# Designing an antibody Fv against ZraR

A phenylalanine sits among isoleucines on a helix of ZraR, a transcriptional regulatory protein from Planctomycetota, with acidic loops nearby. What should an antibody offer such a surface?

Target sequence: MKEKILVIDDIENIAFIVKTILSREGYDVTTAYGYYDAREKMAGTDFDLVFTDLDFGEDKTGIDVLKEVKKTDPTCPVIINTGNTDYMIASDAKLFGAYDYMSKPVEQKRLVHTVRMALSHRAMSGDNANTDVYRERYKTGALIT

Starting Fv: VH: QVQLVQSGAEVKKPGSSVKVSCKASGGTLGYHLVSWVRQAPGQGLEWMGWIVRSLDIPNYAQKFQGRVIITADESSNTAYMELNSLKSEDTAVYYCAKDLSENPNGLLAFSFLGLDIWGQGTMVTVSS VL: DIVLTQTPLSLPVSLGDQASISCRSSQSLLGSRGNNYLHWYLQKPGQSPKLLIYKASNRASGVPDRFSGSGSGTDFTLKISRVEAEDLGVYFCSQMYKGPPGTFGAGTKLELK

Computed backbone of the complex, before any changes:
């Protein structure tokens, strides 16, 4: 019954903090520490939401995670979270269909609210119809609201 | 600049508990991470755990899981470390320390860039 | 768990010598944005540890420029270009990147011959 969330950050203590916040809200949270680790986890579990950092110290990034998720399940919201305030990276996330782009530092209330809203929007789309409005929002990344 | 002042030295019997305080002054810890590190006489540094004070999120080294409780009181700007079921090998100096922040106002203080401010240490002696 | 191995464990010097201390990590500390999440501390006798170098090569505030850090991935070095009396003590490497809560090396004692 609990929604399943994947949290991805190469800094393991940060992944732990985000997991703790979301677990306190009642979600079933799995952590991963890079693109390849996340891919292994996604092969074993269908996640309802992915919350990912942008940079992992690897040749792949959070944008590659976003692309992989949207290829497999276009309705699965992906939230990008980064300490990098680079405007061009935010634009790329939007182009590839990110649900939201959150600057670090992570504020607990904004994190919880955004996750709740993303899961609510997915539930409305997934039950009865694949509405054009909901699909177009995910395609554009919904970064401006 | 933030300063960390710890409670005074303690002498304890085996099987008892100790609670060391770490009060910040000259600023607030806010979202800053407070770590607890100990050093037995003549030995190296050993990481016990940390807390994100404003979120009340502790983390403990596996060695101390079940014996250590790290807490914070936001209103008094103080963090605490409690160690239970004390043994003679728990005789050590206990330090609190604050993580270096490249952004003093935000959660980027969790970037784990090293411990830039340390308390003076609290000697805890466990003997019969 | 990450293991940090320091060498040497004891480094006798004369004042004015160059000193070099090694820290090897069992896993790569090269992460986000090309940062190496390895830090160096000095503990003088009877004192709390003091941060010297963070992210492998950045001197902390107030640290003299005779201290330098280098290395990437698993191999890191702290150098002192000219040892002064105030530099004597125990040097620790440390990380908080992998595994909670973090790890310290065993220490390297810099002492007079």
């Amino acid at each position: 019954m609990k929604e399943k969330i994947l949290v991805i950050d190469d800094i393991e203590n940060i992944a732990f903090i985000v997991k703790t916040i979301l677990s306190r809200e009642g979600y079933d949270v799995t952590t991963a520490y890079g693109y390849y680790d996340a891919r292994e986890k996604m092969a074993g579990t269908d996640f309802d939401l992915v919350f990912t950092d942008l940079d992992f110290g690897e040749d792949k990034t959070g944008i590659d995670v976003l692309k992989e998720v949207k290829k497999t399940d276009p309705t699965c919201p992906v939230i990008i979270n980064t300490g990098n305030t680079d405007y061009m990276i935010a634009s790329d996330a939007k182009l590839f269909g990110a649900y939201d782009y959150m600057s670090k530092p992570v504020e607990q209330k904004r994190l919880v609210h955004t996750v709740r809203m993303a899961l609510s929007h997915r539930a409305m789309s997934g039950d009865n119809a694949n509405t054009d409005v909901y699909r177009e929002r995910y395609k554009t990344g919904a970064l401006i609201t | 600049q933030v300063q960390l002042v710890q409670s005074g030295a303690e002498v304890k019997k085996p099987g008892s508990s100790v609670k060391v305080s770490c009060k910040a002054s000259g600023g607030t810890l806010g979202y800053h991470l407070v770590s607890w590190v100990r050093q037995a006489p003549g030995q190296g540094l050993e990481w016990m755990g940390w807390i994100v004070r404003s979120l009340d999120i502790p983390n403990y080294a596996q060695k101390f899981q079940g014996r250590v409780i790290i807490t914070a009181d936001e209103s008094s700007n103080t963090a605490y470390m409690e160690l239970n079921s004390l043994k003679s090998e728990d005789t050590a100096v206990y330090y609190c320390a604050k993580d270096l922040s490249e952004n003093p106002n935000g959660l980027l203080a969790f970037s784990f860039l090293g411990l830039d401010i340390w308390g003076q240490g609290t000697m805890v002696t466990v003997s019969s | 768990d990450i293991v940090l191995t320091q060498t040497p464990l004891s480094l006798p010097v004369s004042l004015g010598d160059q000193a070099s201390i090694s820290c090897r990590s069992s896993q790569s500390l090269l992460g986000s944005r090309g940062n190496n999440y390895l830090h160096w501390y000095l503990q003088k006798p009877g004192q709390s540890p003091k941060l010297l170098i963070y992210k492998a090569s950045n001197r902390a505030s107030g640290v003299p420029d005779r201290f330098s850090g280098s290395g990437s991935g698993t191999d890191f070095t702290l150098k002192i270009s000219r040892v002064e009396a105030e530099d004597l003590g125990v040097y620790f490497c440390s990380q908080m990147y992998k595994g909670p809560p973090g790890t310290f090396g065993a220490g390297t004692k810099l002492e007079l011959k």

HC and LC denote the binder's heavy and light chains, each numbered sequentially. All structures are computed, and each outcome comes from comparing modelled interfaces rather than from measurement.

At the start, HC loops cover the target helix around F16 and I17, while LC loops meet target D10 through N13 and D55. Each variant is compared with the parent, the best design so far.

## LC R33G

What happens when this CDR-L1 arginine loses its side chain?

Result: Predicted binding is improved, and the variant becomes the parent. The arginine only grazes target D55 and N84, whereas glycine hydrogen-bonds to D55 through its backbone. Perhaps the loop settles more easily without the long side chain. Elsewhere, HC L107 gains packing on target I21 and Q108 and a backbone bond with V106.

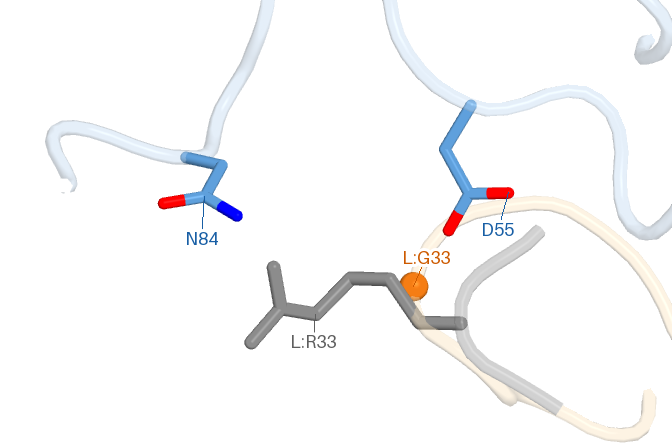
LC R33G near target D55 and N84, with the old side chain gray, the new orange and target residues blue. Dashes in these pictures mark polar contacts in a single prediction; the text follows the consensus of the predictions, so the two can differ.

## HC L108F and LC Y97L

How does the design take a ring added in CDR-H3 and another removed from CDR-L3?

Result: The predicted effect is negative. HC F108 lies against target V106 and E107, where leucine met V18 and F51, and HC L107 loses its recent gains. LC L97 keeps the packing on target D10 and I11 but lacks tyrosine's hydroxyl for bonding to D10. Either mutation could be responsible.

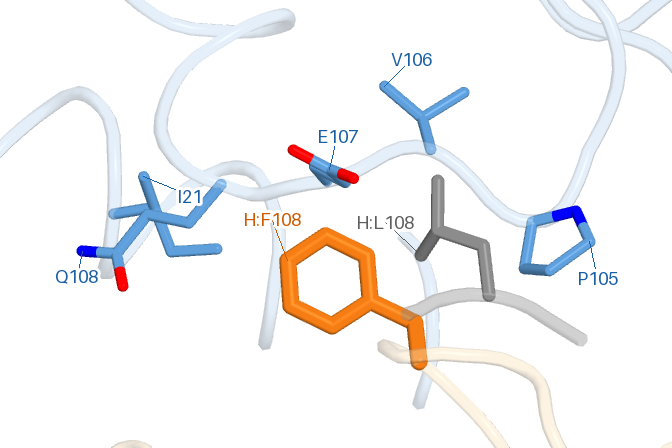
HC L108F near target I21 and P105 through Q108, with the parent laid onto the new pose.

## HC N59D

Does it matter whether this CDR-H2 position carries an amide or an acid?

Result: The acid is expected to hurt. Both side chains rest on target F16, but a charge is plausibly harder to bury against that ring. HC N103 gains contact with target P105, while LC P101 loses its backbone bond to target N13.

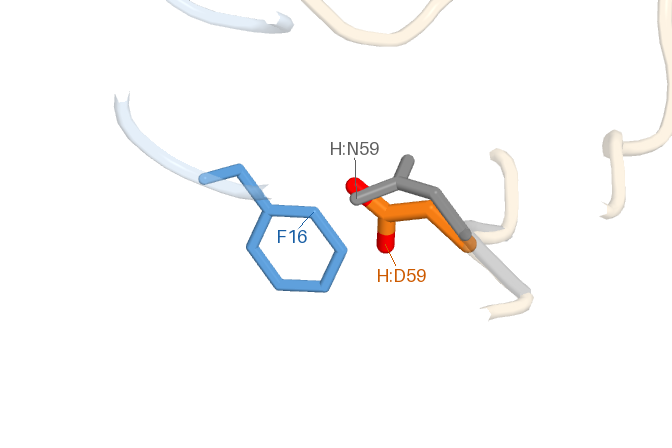
HC N59D beside target F16.

## HC I57V and LC P100G

What follows from smaller residues in CDR-H2 and CDR-L3?

Result: Predicted binding is sharply reduced, and the model cannot place the Fv reliably. In the parent, HC I57 covers target F16, T20 and I21, and LC P100 rests on target N13. Valine may underfill the patch and glycine may loosen the loop, but their effects cannot be separated.

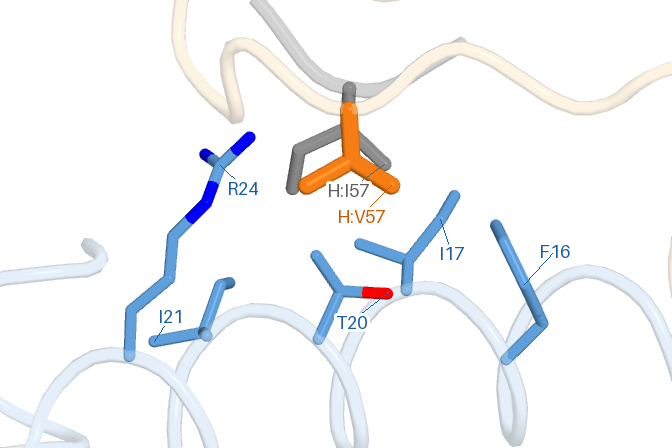
HC I57V laid onto the parent's pose, near target F16, I17, T20, I21 and R24.

## LC G33L and LC P100T

Suppose CDR-L1 gains a leucine while the CDR-L3 proline becomes threonine?

Result: This variant is far inferior by the score. No dependable pose emerges, so the fate of LC G33's bond to target D55 and LC P100's contact with target N13 is unknown. Both variants replacing this proline lose the pose, suggesting that its rigidity matters, though neither tests it alone.

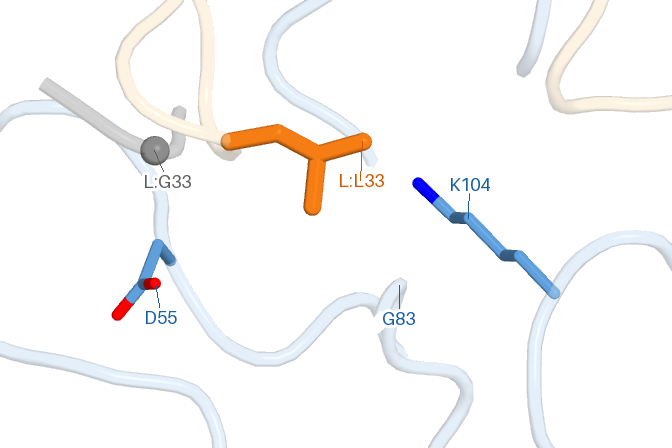
LC G33L near target D55, G83 and K104.

## LC G31L

What does leucine do in place of another CDR-L1 glycine?

Result: Predicted binding is reduced. Glycine skims target D10, F56 and G57, while leucine presses on D10 and I11. LC Y97 loses its packing and hydrogen bond with target D10, although it and LC S32 find other bonds. The added bulk seems to displace a useful neighbour.

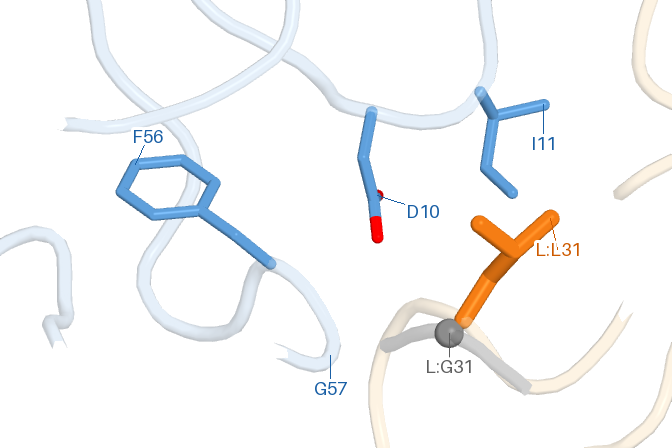
LC G31L among target D10, I11, F56 and G57.

## HC D56W

How does a large aromatic compare with aspartate in CDR-H2?

Result: It is expected to hurt. The bond to target R24 comes from the backbone and survives, and tryptophan adds no packing of its own. The contacts explain little here; aspartate may simply suit an exposed position near a positive charge.

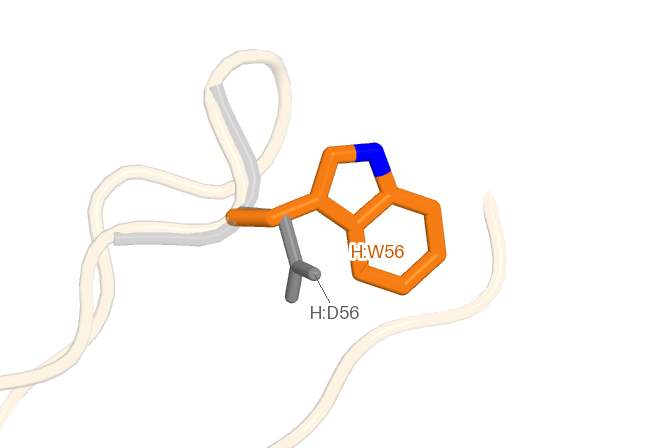
HC D56W, with no target residue close enough to be drawn.

## HC I57N and HC L107N

What if hydrophobic residues in CDR-H2 and CDR-H3 both become asparagine?

Result: The predicted effect is strongly negative, leaving no trustworthy pose. In the parent, HC I57 lies on target F16, T20 and I21, and HC L107 on target I21, E107 and Q108. Polar amides probably cover this largely greasy surface poorly, though neither mutation is isolated.

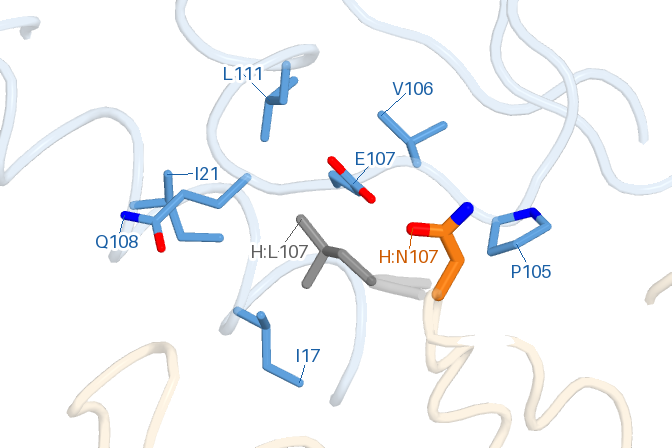
HC L107N laid onto the parent's pose, near target I17, I21, P105 through Q108 and L111.

## LC Y37T

What comes of trading this CDR-L1 tyrosine for threonine?

Result: Predicted binding is essentially unchanged, and the parent stays. Tyrosine touches target I11, while the shorter threonine makes no lasting contact. Meanwhile HC L107 leaves target I21, E107 and Q108 and joins HC L108 on I17. The ring appears dispensable, or this repacking compensates.

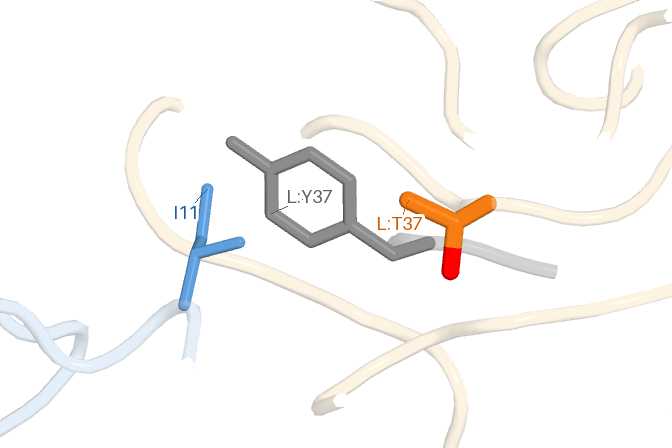
LC Y37T near target I11.

## HC P58A and LC K98R

How does alanine in CDR-H2 fare alongside arginine in CDR-L3?

Result: The pair is superior by the score and is carried forward. HC position 58 only brushes target F16 either way. LC K98 leans on target E12, whereas arginine hydrogen-bonds to the backbone of target D10 and Y33. Its branched tip suits such bridging and may explain the gain, but alanine could contribute. HC I57 also reaches target I17, as HC V52 and L107 lose contacts.

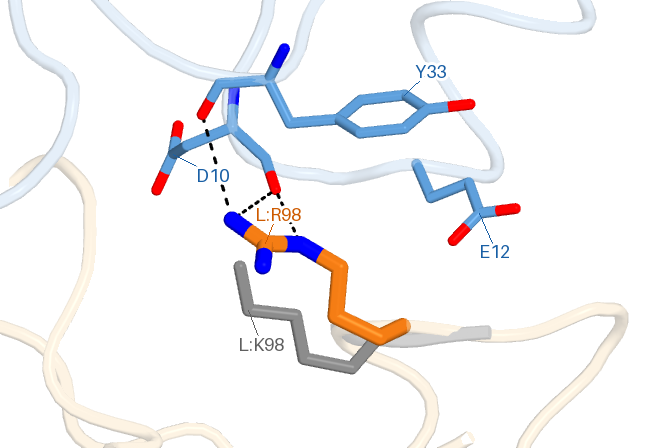
LC K98R near target D10, E12 and Y33.

## HC D56F and LC S32V

What do hydrophobic replacements for polar residues in CDR-H2 and CDR-L1 bring?

Result: Predicted binding is reduced. HC F56 keeps the backbone bond to target R24 and, like tryptophan, adds nothing. LC V32 keeps the backbone bond to target D10 and the contact with D55, but cannot supply serine's hydroxyl bond to D10. Either loss of polarity could matter.

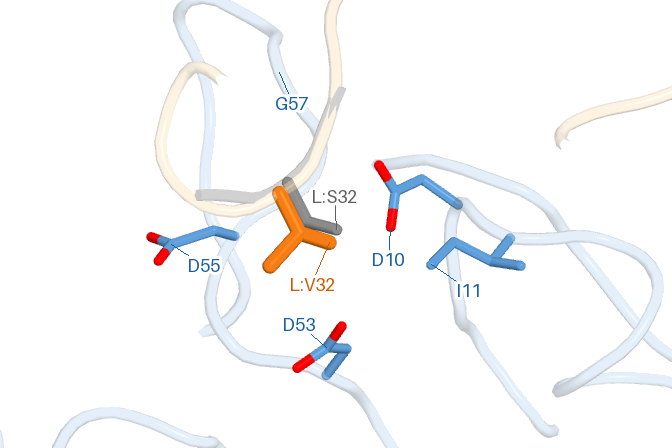
LC S32V near target D10, I11, D53, D55 and G57.

## HC L108F, LC G33L, LC Y37F and LC Y97T

Where does this combination across CDR-H3, CDR-L1 and CDR-L3 lead?

Result: Together the mutations are expected to hurt. HC F108 extends leucine's contact with target I21 to I17 and V106. LC L33 keeps the backbone bond to target D55 and adds N84, so leucine here need not destroy the pose. LC F37 still touches target I11. LC T97, however, gives up tyrosine's hold on target D10 and I11, a plausible but unisolated cause.

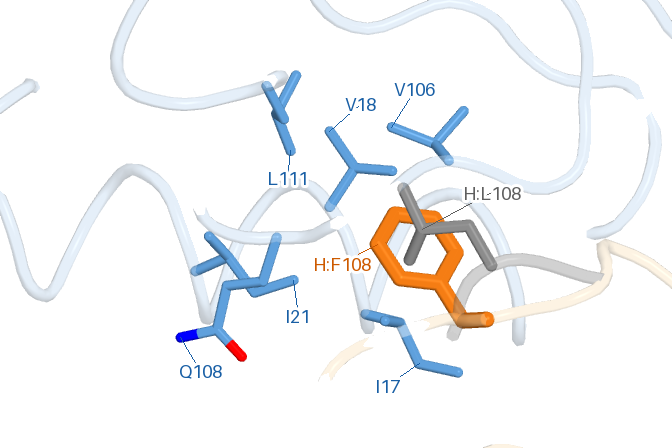
HC L108F near target I17, V18, I21, V106, Q108 and L111.

## HC L33V, HC V52I, HC A109S and LC G33N

What is the sum of small changes in each heavy-chain CDR and in CDR-L1?

Result: The predicted effect is positive, making this the new parent. HC I52 packs against target I17, which valine only grazed, so its extra carbon may fill a gap. HC position 33 stays off the target, HC position 109 still skims target P105, and LC N33 retains the backbone bond to target D55. HC L55 loses contact with target Q108. No single mutation can claim the gain.

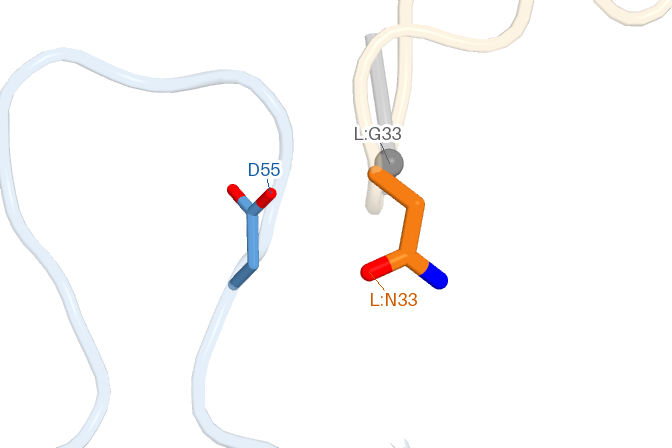
LC G33N beside target D55.

## HC W50E

What happens when glutamate replaces the CDR-H2 tryptophan?

Result: Predicted binding is greatly reduced, and the pose becomes uncertain. Tryptophan spreads over target N13, F16 and I17 and hydrogen-bonds to N13. Glutamate offers neither the broad face nor the donor, and would put a charge against hydrophobic residues.

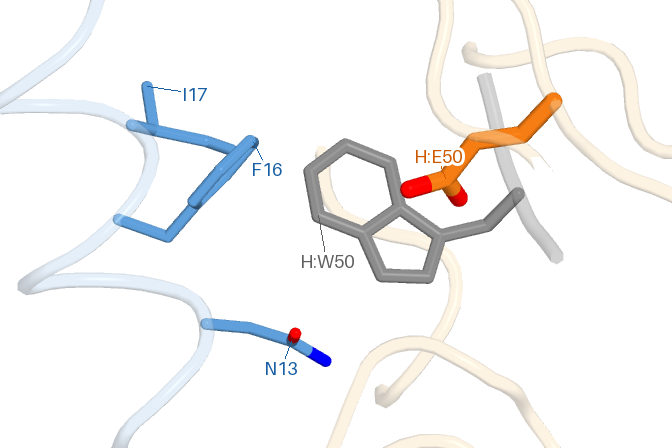
HC W50E near target N13, F16 and I17.

## HC W50L, HC L108F, LC G31R and LC M96S

How do leucine in CDR-H2, phenylalanine in CDR-H3, arginine in CDR-L1 and serine in CDR-L3 combine?

Result: The variant is far inferior by the score, and the pose shifts. HC L50 touches only target N13, leaving F16 and I17, and LC S96 loses methionine's backbone bond to N13. HC F108 swaps target I21 for V18 and L111 while keeping V106. LC R31 forms salt bridges with target D10 and D55, which glycine could not, yet these do not rescue the design. Given W50E, the missing tryptophan is a likely contributor.

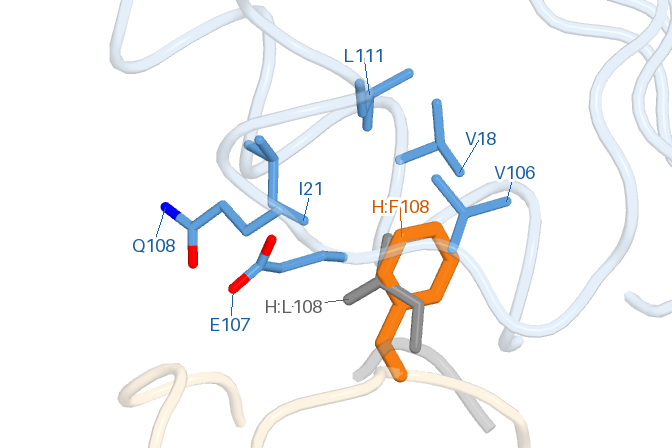
HC L108F near target V18, I21, V106, E107, Q108 and L111.

## What this target wants

The best design carries HC L33V, V52I, P58A and A109S with LC R33N and K98R. Its modelled interface is confident, and its predicted binding is much improved over the start.

Final Fv: VH: QVQLVQSGAEVKKPGSSVKVSCKASGGTLGYHVVSWVRQAPGQGLEWMGWIIRSLDIANYAQKFQGRVIITADESSNTAYMELNSLKSEDTAVYYCAKDLSENPNGLLSFSFLGLDIWGQGTMVTVSS VL: DIVLTQTPLSLPVSLGDQASISCRSSQSLLGSNGNNYLHWYLQKPGQSPKLLIYKASNRASGVPDRFSGSGSGTDFTLKISRVEAEDLGVYFCSQMYRGPPGTFGAGTKLELK

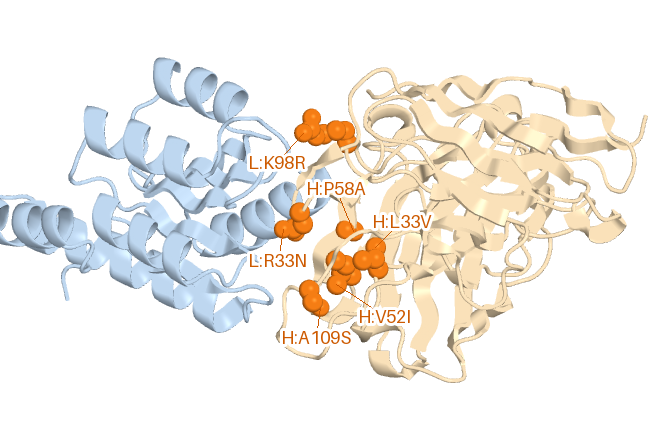
The final complex, with the target pale blue, the binder pale orange and side chains differing from the start as orange spheres.

The predictions favor hydrophobic cover for the target helix around F16, I17 and I21. HC W50 has the clearest support, as a broad ring that also bonds to target N13. HC I52, I57, F110 and F112 surround that patch, and HC L107 and L108 reach the target's P105 to E107 loop, although none of these is tested alone.

At the acidic loops, the predictions favor well-placed hydrogen-bond donors: the hydroxyls of LC S32 and Y97 for target D10, and LC R98 for the backbone of target D10 and Y33. LC position 33 bonds to target D55 through its backbone and does well as glycine or asparagine, while LC position 37 tolerates threonine.

The predictions argue against acids at HC positions 50 and 59, aromatics at HC 56 and bulk at LC 31. Replacing HC I57, HC L108, LC Y97 or LC P100 also scores worse each time, always in combination. Added contacts seem of little value when they displace those already holding the helix and target D10.